Editing a minibinder against a Paenibacillus montanisoli heme-binding protein

The binder covers a mostly helical surface of a heme-binding protein from Paenibacillus montanisoli, formed by one stretch near the start of the target sequence and another near its end.

Target sequence: MSLTLAKHLLAASVHKAVLMGLRCDIAIADEGGNMVAFYRMDQARAGDIEVSQNKAWSSVALKMPTSVIAQMAQPGGDAYGINTTNNGRVVILGGGIPLRSRNKVIGGVGVSGGTSAQDAEVADAAVQAFHYLASHAT

Starting binder, 75 residues: MSRRRRVLIVDTFKRDGDELTRLGRKVFEVDDDGNLHEIPLPSNLTELLDIFVETFKNSKGETIVIIIQERLVED

This is the structural model for those sequences.
């Protein structure tokens, strides 16, 4: 994950959030879960800053979308209680998605500002941009 | 000194689960007044300036992904 690539992924998510009428915090992490770049849209809630960053981190650390983590974390699920681990850093809300190249997680995107479903849509724009930019242009 | 032009490349895909099928591509040059003129794909694309992604369902219920990249071209 380079800074240049991360900035383009952030742009894709910001454009999507604008079209949805949302004000989001959007984070891009590398393969180690470390923050590479972060955009706070104007008037995005401050409480969503850390949430968006932890969604990016959680998707990398657990190698799955945070919506999937949330499903597994339901009572009776295999990951029930996972949100209490890592000093509460694991987020069980949709909007975090790992970025994969050749089936390896090389980064993650995290979005917070709308509902969990809306956050996942904004994050999906970055995922689609990532796969498109990783594909050769013809 | 080379002339630098702004070009928009508009790619349209149909998404079926994790699979994308290209439906088409259109390329536009942006003139000094901001007007769009359809052109062939330039051979000398350079810097990616911006990227937009939109996903929607068409009247047939198909999921469509439109990707627009803005690039510089040096002549």
């Amino acid at each position: 994950m380079s800074l240049t690539l991360a900035k383009h992924l952030l742009a894709a998510s910001v454009h999507k959030a604008v079209l949805m009428g949302l004000r989001c915090d959007i984070a891009i992490a590398d393969e180690g879960g470390n923050m590479v770049a972060f955009y706070r849209m104007d008037q995005a809630r401050a409480g969503d800053i850390e949430v968006s960053q932890n969604k990016a981190w959680s998707s990398v650390a657990l190698k799955m979308p945070t919506s999937v983590i949330a499903q597994m974390a339901q009572p009776g699920g295999d990951a029930y209680g996972i949100n209490t681990t890592n000093n509460g850093r694991v987020v069980i809300l949709g909007g975090g998605i790992p970025l994969r190249s050749r089936n390896k997680v090389i980064g993650g995107v995290g979005v917070s500002g709308g509902t969990s479903a809306q956050d996942a849509e904004v994050a999906d724009a970055a995922v689609q941009a990532f796969h498109y930019l990783a594909s050769h242009a013809t | 000194m080379s002339r630098r032009r702004r070009v928009l490349i508009v790619d349209t895909f149909k998404r079926d689960g994790d699979e994308l099928t290209r439906l088409g591509r259109k390329v536009f040059e942006v003139d000094d007044d901001g007007n769009l003129h359809e052109i062939p794909l330039p051979s000398n694309l350079t810097e990616l300036l911006d990227i937009f992604v939109e996903t929607f369902k068409n009247s047939k219920g198909e999921t469509i992904v439109i990707i627009i990249q803005e690039r510089l071209v040096e002549d």

At the outset, the target's Tyr132 is surrounded by binder residues Asp11, Phe13, Ile51, Ile67 and Gln69. The binder's fourth strand lies across both stretches, meeting target residues that include His8, His15, Ala125 and Ala129. Salt bridges join binder Arg15 to target Asp124 and binder Glu54 to target Lys16.

All structures and binding outcomes here come from computation, not experiment. Every edit is to the binder, and each variant is built on and compared with the reference, meaning the best design up to that point.

1. What do Arg5Tyr, Leu48Met and Ser59Glu do together? They give a predicted gain and become part of the reference. Positions 5 and 59 have no steady hold on the target before or after, while Met48, in a loop, rests against target His8 and Leu133 as leucine did. Binder Arg25 gains a hydrogen bond to the backbone of target Ala137. No single edit can be credited.

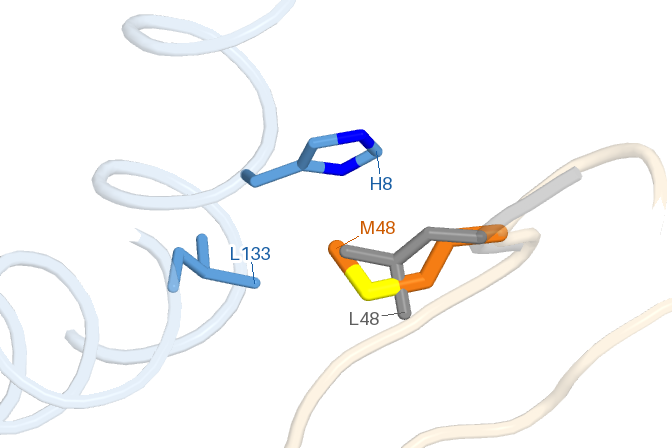
Leu48Met beside target His8 and Leu133, with the old side chain gray, the new one orange and target residues blue, as in all the close-ups. These views use one predicted model apiece and draw its polar contacts as dashes; the text counts only contacts that most of the models share.

2. How does the pair Ile9Val and Val53Leu fare? The predicted loss is large, and the reference stands. Position 9 only grazes target Tyr132 either way. In the fourth strand, Leu53 keeps target Gln128 and Ala129 but trades Ala125 for Ala12, and binder Glu54 loses its salt bridge to target Lys16. The longer side chain may displace the strand.

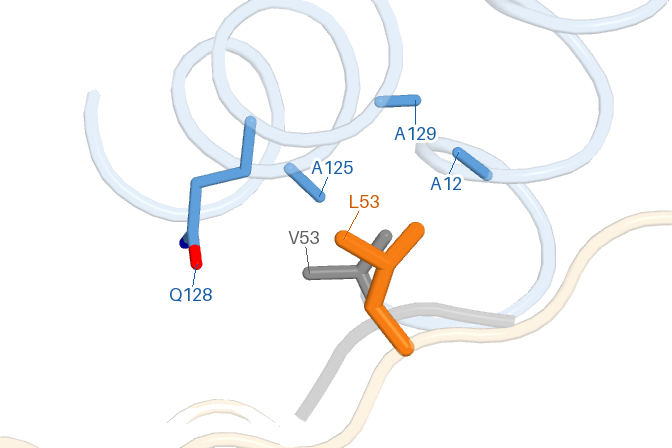
Val53Leu with target Ala12, Ala125, Gln128 and Ala129.

3. What follows from Arg22Ser and Arg25Thr? The predicted effect is strongly negative, so both are dropped. In the reference, these second-strand arginines hydrogen-bond to the target's backbone, Arg22 at His136 and Arg25 from His136 through Thr138. Serine and threonine probably cannot reach that far, and the variant has no reliable placement on the target.

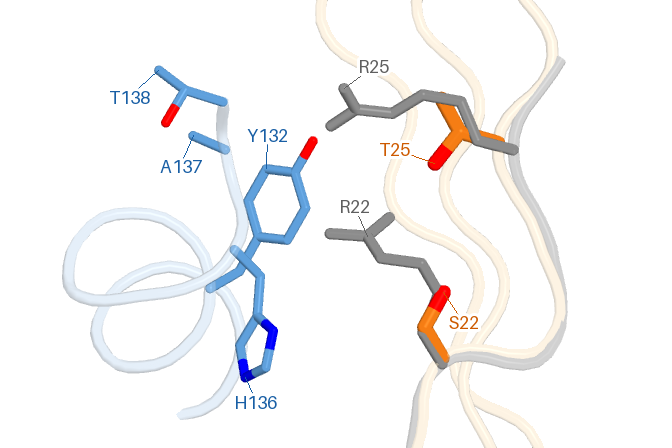
Arg22Ser and Arg25Thr, overlaid on the earlier pose, near target Tyr132, His136, Ala137 and Thr138.

4. And Arg15Tyr combined with Val53Ile? This pair is predicted to destabilize the complex greatly and is set aside. Binder Arg15 pairs with target Asp124 and leans on Gln128, while binder Val53 sits against target Ala125, Gln128 and Ala129. The edits remove a charge and add bulk, but the variant's position is too uncertain to show which matters.

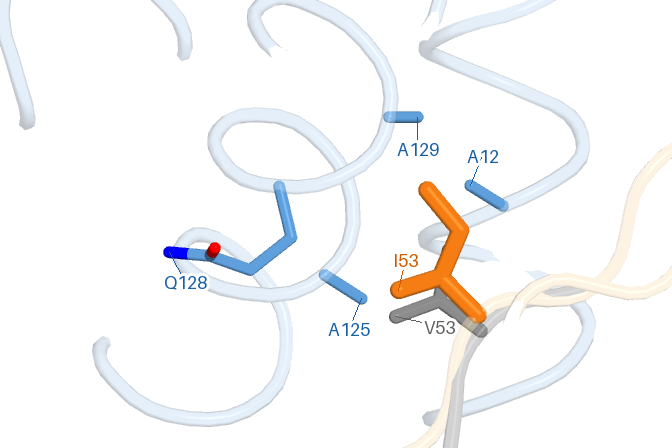
Val53Ile, overlaid on the earlier pose, among target Ala12, Ala125, Gln128 and Ala129.

5. What does Phe13Leu do by itself? It brings a predicted gain and joins the reference. Leucine in the first strand touches target Tyr132 and His136 just as phenylalanine did, so an aromatic ring appears unnecessary. Backbone hydrogen bonds from binder Arg22 to target His136 and from binder Arg25 to target Ala137 disappear. The smaller side chain may fit more easily, though the contacts do not explain the gain.

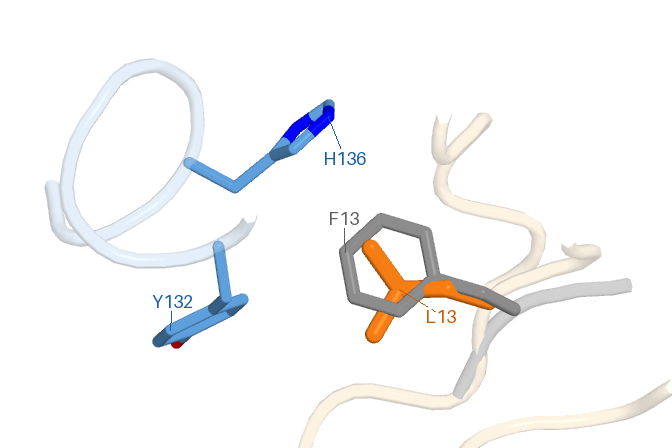
Phe13Leu against target Tyr132 and His136.

6. What happens with Val53Ile alone? The predicted effect is negative, and valine stays. Like leucine, isoleucine gives up target Ala125 and meets Ala12. Binder Ile51 loses touch with target Ala129, although binder Gln69 settles against target Ala137. Both larger side chains shift in the same way, which suggests that this spot has just enough room for valine.

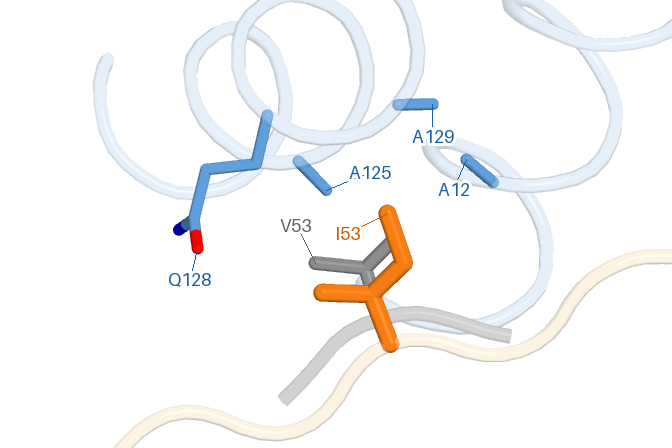
Val53Ile with target Ala12, Ala125, Gln128 and Ala129.

7. How do Arg25Ile and Ile51Val affect the complex? They produce a large predicted loss and are discarded. Ile25 cannot make arginine's hydrogen bonds to the backbone of target His136 and Thr138. Ile51 spans target His8, Ala129, Tyr132 and Leu133, whereas the shorter valine reaches only His8. Binder Gln69 also loses its bond to the backbone of target Ala137. Either edit could be costly.

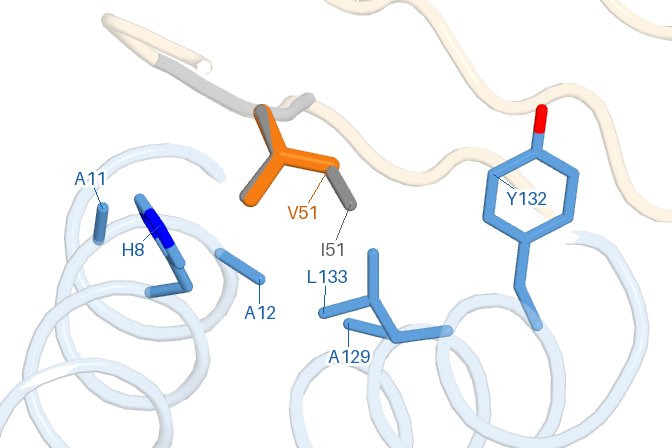
Ile51Val with target His8, Ala11, Ala12, Ala129, Tyr132 and Leu133.

8. Where do Asp18Lys and Phe52Tyr lead? The predicted effect is sharply negative, leaving the reference unchanged. Binder Asp18, in a loop, lies against target His131, and binder Phe52 against target His15. One edit reverses a charge and the other adds a hydroxyl to a contacting ring. No dependable arrangement of the complex emerges, so the cause is unresolved.

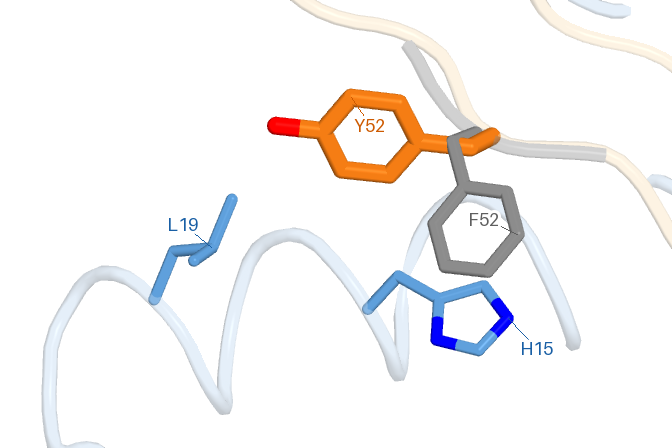
Phe52Tyr, overlaid on the earlier pose, near target His15 and Leu19.

9. What is the effect of Gln69Arg? It is predicted to destabilize the complex and is not kept. From the fifth strand, arginine still touches and hydrogen-bonds to target Tyr132, but its backbone partner moves from target Ala137 to Thr138. Binder Ile51 also parts from Tyr132, so the longer side chain may disturb the fit around that ring.

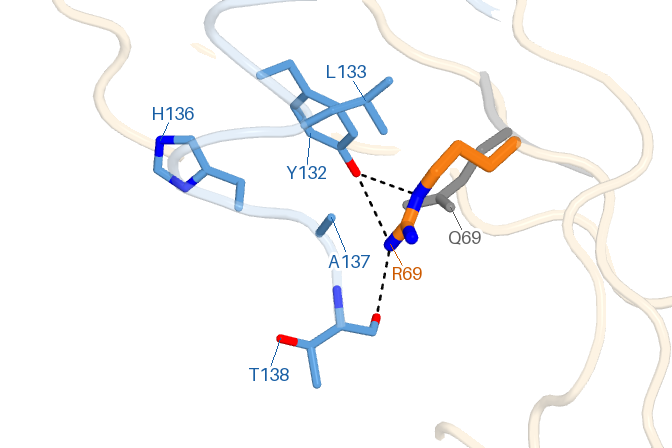
Gln69Arg with target Tyr132, Leu133, His136, Ala137 and Thr138.

10. What comes of Asp11Asn, Arg22Ala and Val65Ile? A large predicted loss rules the set out. Asn11 lacks aspartate's hydrogen bond and close fit to target Tyr132, and Ala22 gives up a faint contact with target His136 and Thr138. Position 65 leaves target Gln128 and just brushes target Val18. The binder shifts, pulling its Leu13 off target His136 and its Arg15 off target Asp124 and Gln128. Aspartate may accept the tyrosine's hydrogen bond better than asparagine, but that edit is not isolated.

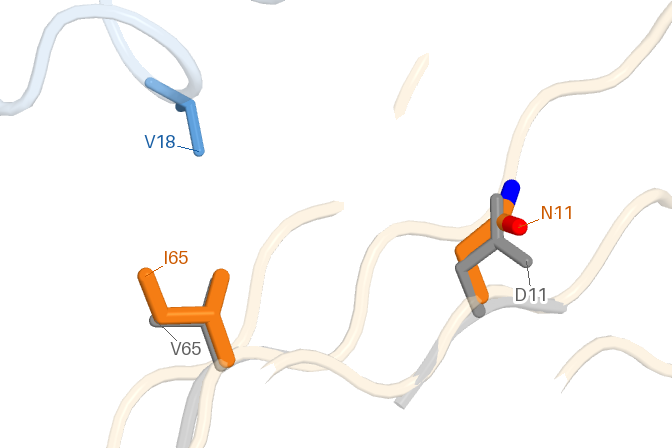
Asp11Asn and Val65Ile, with the old binder overlaid on the new pose and target Val18 drawn.

11. How about Ile9Thr, Leu41Tyr and Ile51Leu? Together they are predicted to destabilize the complex severely, and none is retained. The variant finds no trustworthy position. Of the edited residues, only Ile51 has steady contacts in the reference, with target His8, Ala129, Tyr132 and Leu133. Leucine's different branching may fit there poorly, though the other edits could affect the binder's fold.

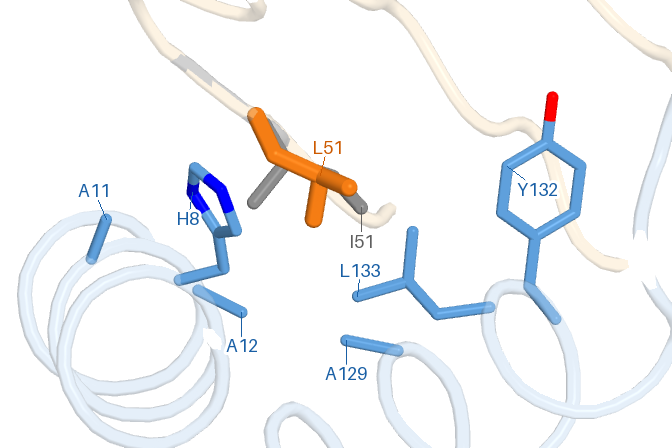
Ile51Leu with target His8, Ala11, Ala12, Ala129, Tyr132 and Leu133.

12. What does Leu20Phe change? The result is a predicted loss, so the reference holds. Phenylalanine in the second strand still meets target His131 and Tyr132, but the hydrogen bond from its main chain to target His136 is gone. Binder Leu13 loses His136 too, and binder Arg25 loses the backbone of target His136 and Thr138. The rigid ring may push this edge of the interface apart.

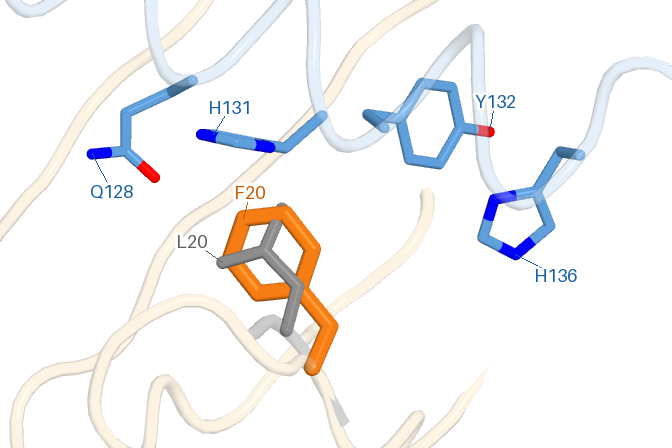
Leu20Phe with target Gln128, His131, Tyr132 and His136.

13. What about Leu20Gln with Glu54Asp? The pair is predicted to stabilize the complex, and both edits enter the reference. Gln20 preserves leucine's contacts and adds hydrogen bonds to the side chain of target Gln128 and the backbone of Gln128 and Tyr132. Asp54 keeps the salt bridge to target Lys16 but leaves target Leu19, which binder Phe52 now touches. Glutamine's flexible chain and polar tip offer a plausible explanation, although Asp54 may contribute.

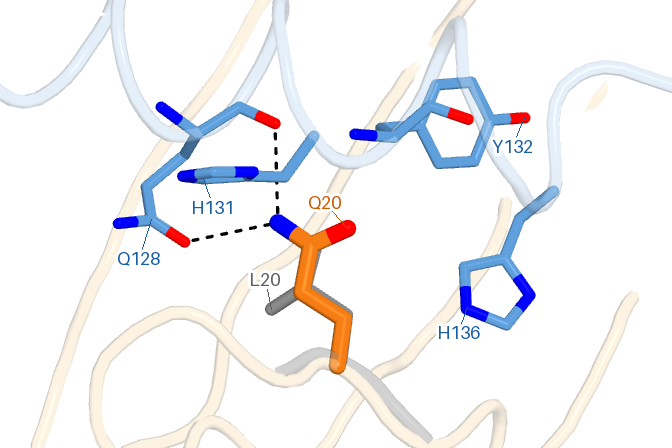
Leu20Gln with target Gln128, His131, Tyr132 and His136.

14. What results from Arg25Leu, Ile51Trp and Gln69Val? The predicted loss is large, and the edits are abandoned. Leucine and valine lack the polar groups with which Arg25 bonds to target His136 and Thr138, and Gln69 to target Tyr132 and Ala137. Tryptophan may also crowd the space between target His8 and Tyr132. These remain inferences, since the variant cannot be placed with any certainty.

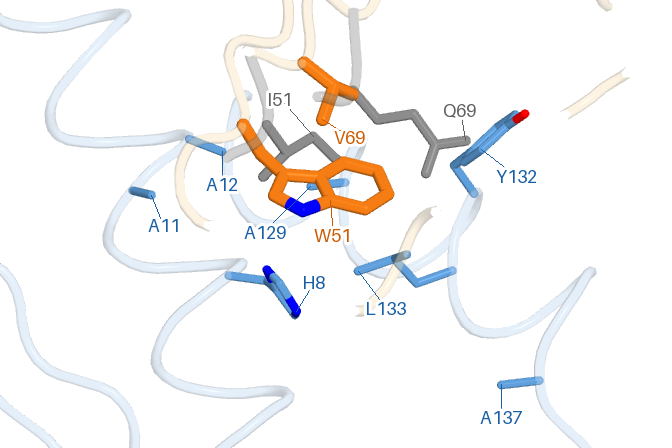
Ile51Trp and Gln69Val with target His8, Ala11, Ala12, Ala129, Tyr132, Leu133 and Ala137.

15. How do Gln20Leu, Met48Pro and Gln69Leu compare with the reference? Their predicted effect is negative, and they go no further. Leu20 forfeits glutamine's side-chain hydrogen bonds to target Gln128 and Tyr132, and Pro48 keeps target His8 but loses Leu133. Leu69 only skims target Tyr132 and Leu133, without glutamine's bonds to Tyr132 and Ala137. Binder Ile51 also leaves Tyr132. Every edit removes something, so the cost may be shared.

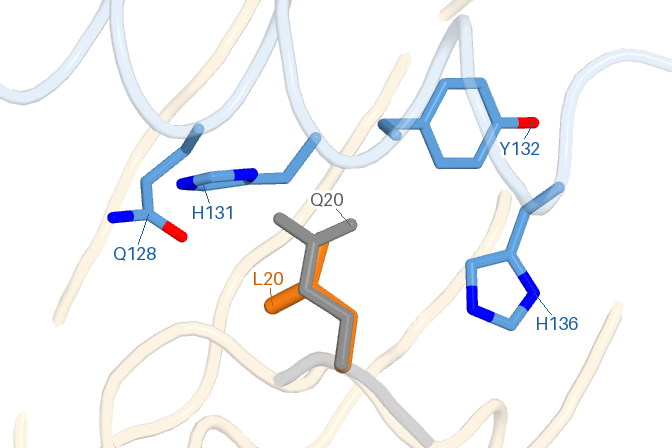
Gln20Leu with target Gln128, His131, Tyr132 and His136.

16. What does Ile9Gln bring? It gives a predicted loss, and isoleucine remains. Ile9 makes only glancing contact with target Tyr132 and Ala137, whereas glutamine hydrogen-bonds to Tyr132. However, binder Leu13 moves off target His136, and binder Gln20 and Arg25 lose their hydrogen bonds to it. The new bond seems not to repay these losses.

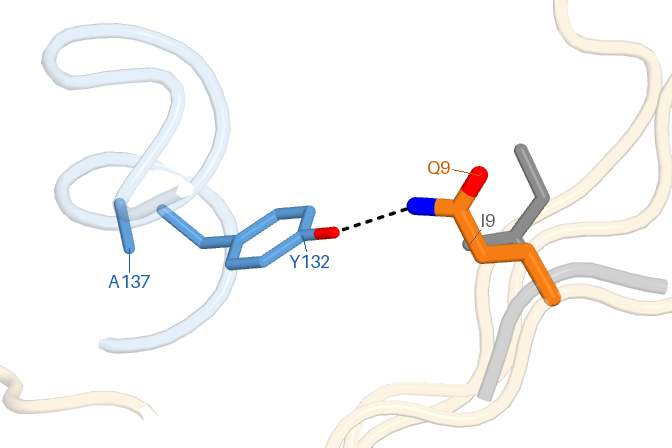
Ile9Gln near target Tyr132 and Ala137.

17. How does Arg22Asn turn out? It is predicted to destabilize the complex, so arginine stays. Both side chains make only marginal contact with target His136, yet binder Leu13 loses target Tyr132 and His136, and the main chain of binder Gln20 loses its bond to His136. Arg22 may support its neighbors indirectly, since its own contacts do not account for the result.

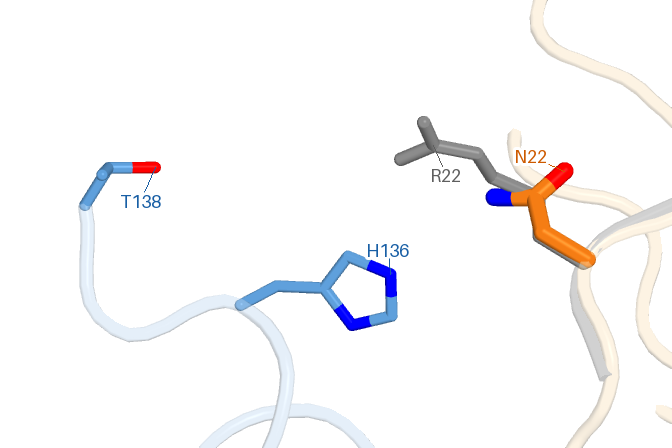
Arg22Asn near target His136 and Thr138.

18. What does Arg15Tyr do alone? The predicted effect is about neutral, and the reference is kept. Tyrosine still leans on target Gln128, while the salt bridge to target Asp124 disappears and binder Asp18 leaves target His131. That bridge therefore looks dispensable here. Val53Ile becomes the likelier culprit in variant 4, though the reference differed then.

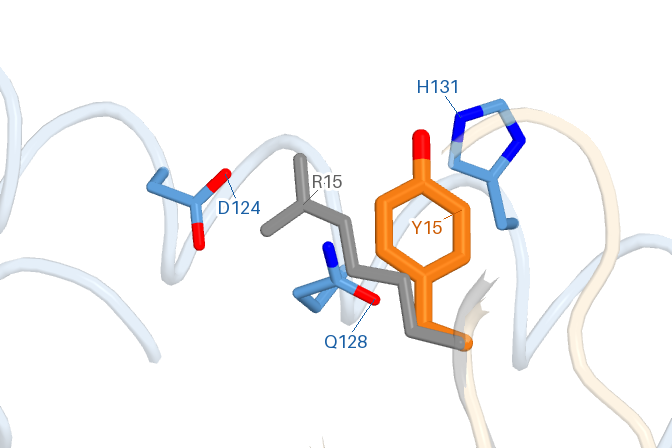
Arg15Tyr with target Asp124, Gln128 and His131.

The best design overall is variant 13, a large predicted gain over the start with a confidently modelled interface. It carries Arg5Tyr, Phe13Leu, Leu20Gln, Leu48Met, Glu54Asp and Ser59Glu.

Final binder: MSRRYRVLIVDTLKRDGDEQTRLGRKVFEVDDDGNLHEIPLPSNLTEMLDIFVDTFKNEKGETIVIIIQERLVED

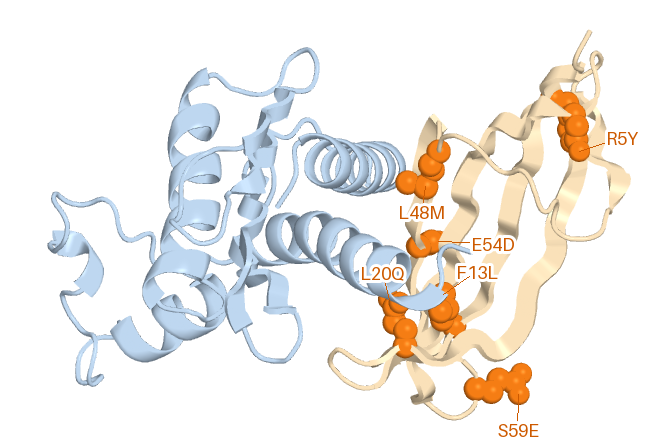
The whole final complex, with the target pale blue, the binder pale orange and side chains that differ from the start as orange spheres.

What does this target want from a binder? The predictions favor surrounding its Tyr132 with both polar and nonpolar side chains: binder Asp11 and Gln69 for hydrogen bonds, and Leu13, Ile51 and Ile67 for close packing. At the adjoining edge they favor a flexible polar Gln20 and a long Arg25 that reaches the backbone of target His136 and Thr138. Along the binder's fourth strand, the favored design has isoleucine at 51, a ring at 52 against target His15 and Leu19, a small valine at 53 and an acid at 54 facing target Lys16. Support for positions 11, 20, 25, 51, 52 and 54 rests largely on combined edits, and Ile67 is never varied.

The predictions disfavor extra bulk at binder position 53, phenylalanine at 20, arginine at 69, glutamine at 9 and asparagine at 22, while position 15 tolerates tyrosine. Above all, they caution against edits that loosen the binder's hold around target Tyr132 and His136, even when those edits add a hydrogen bond of their own.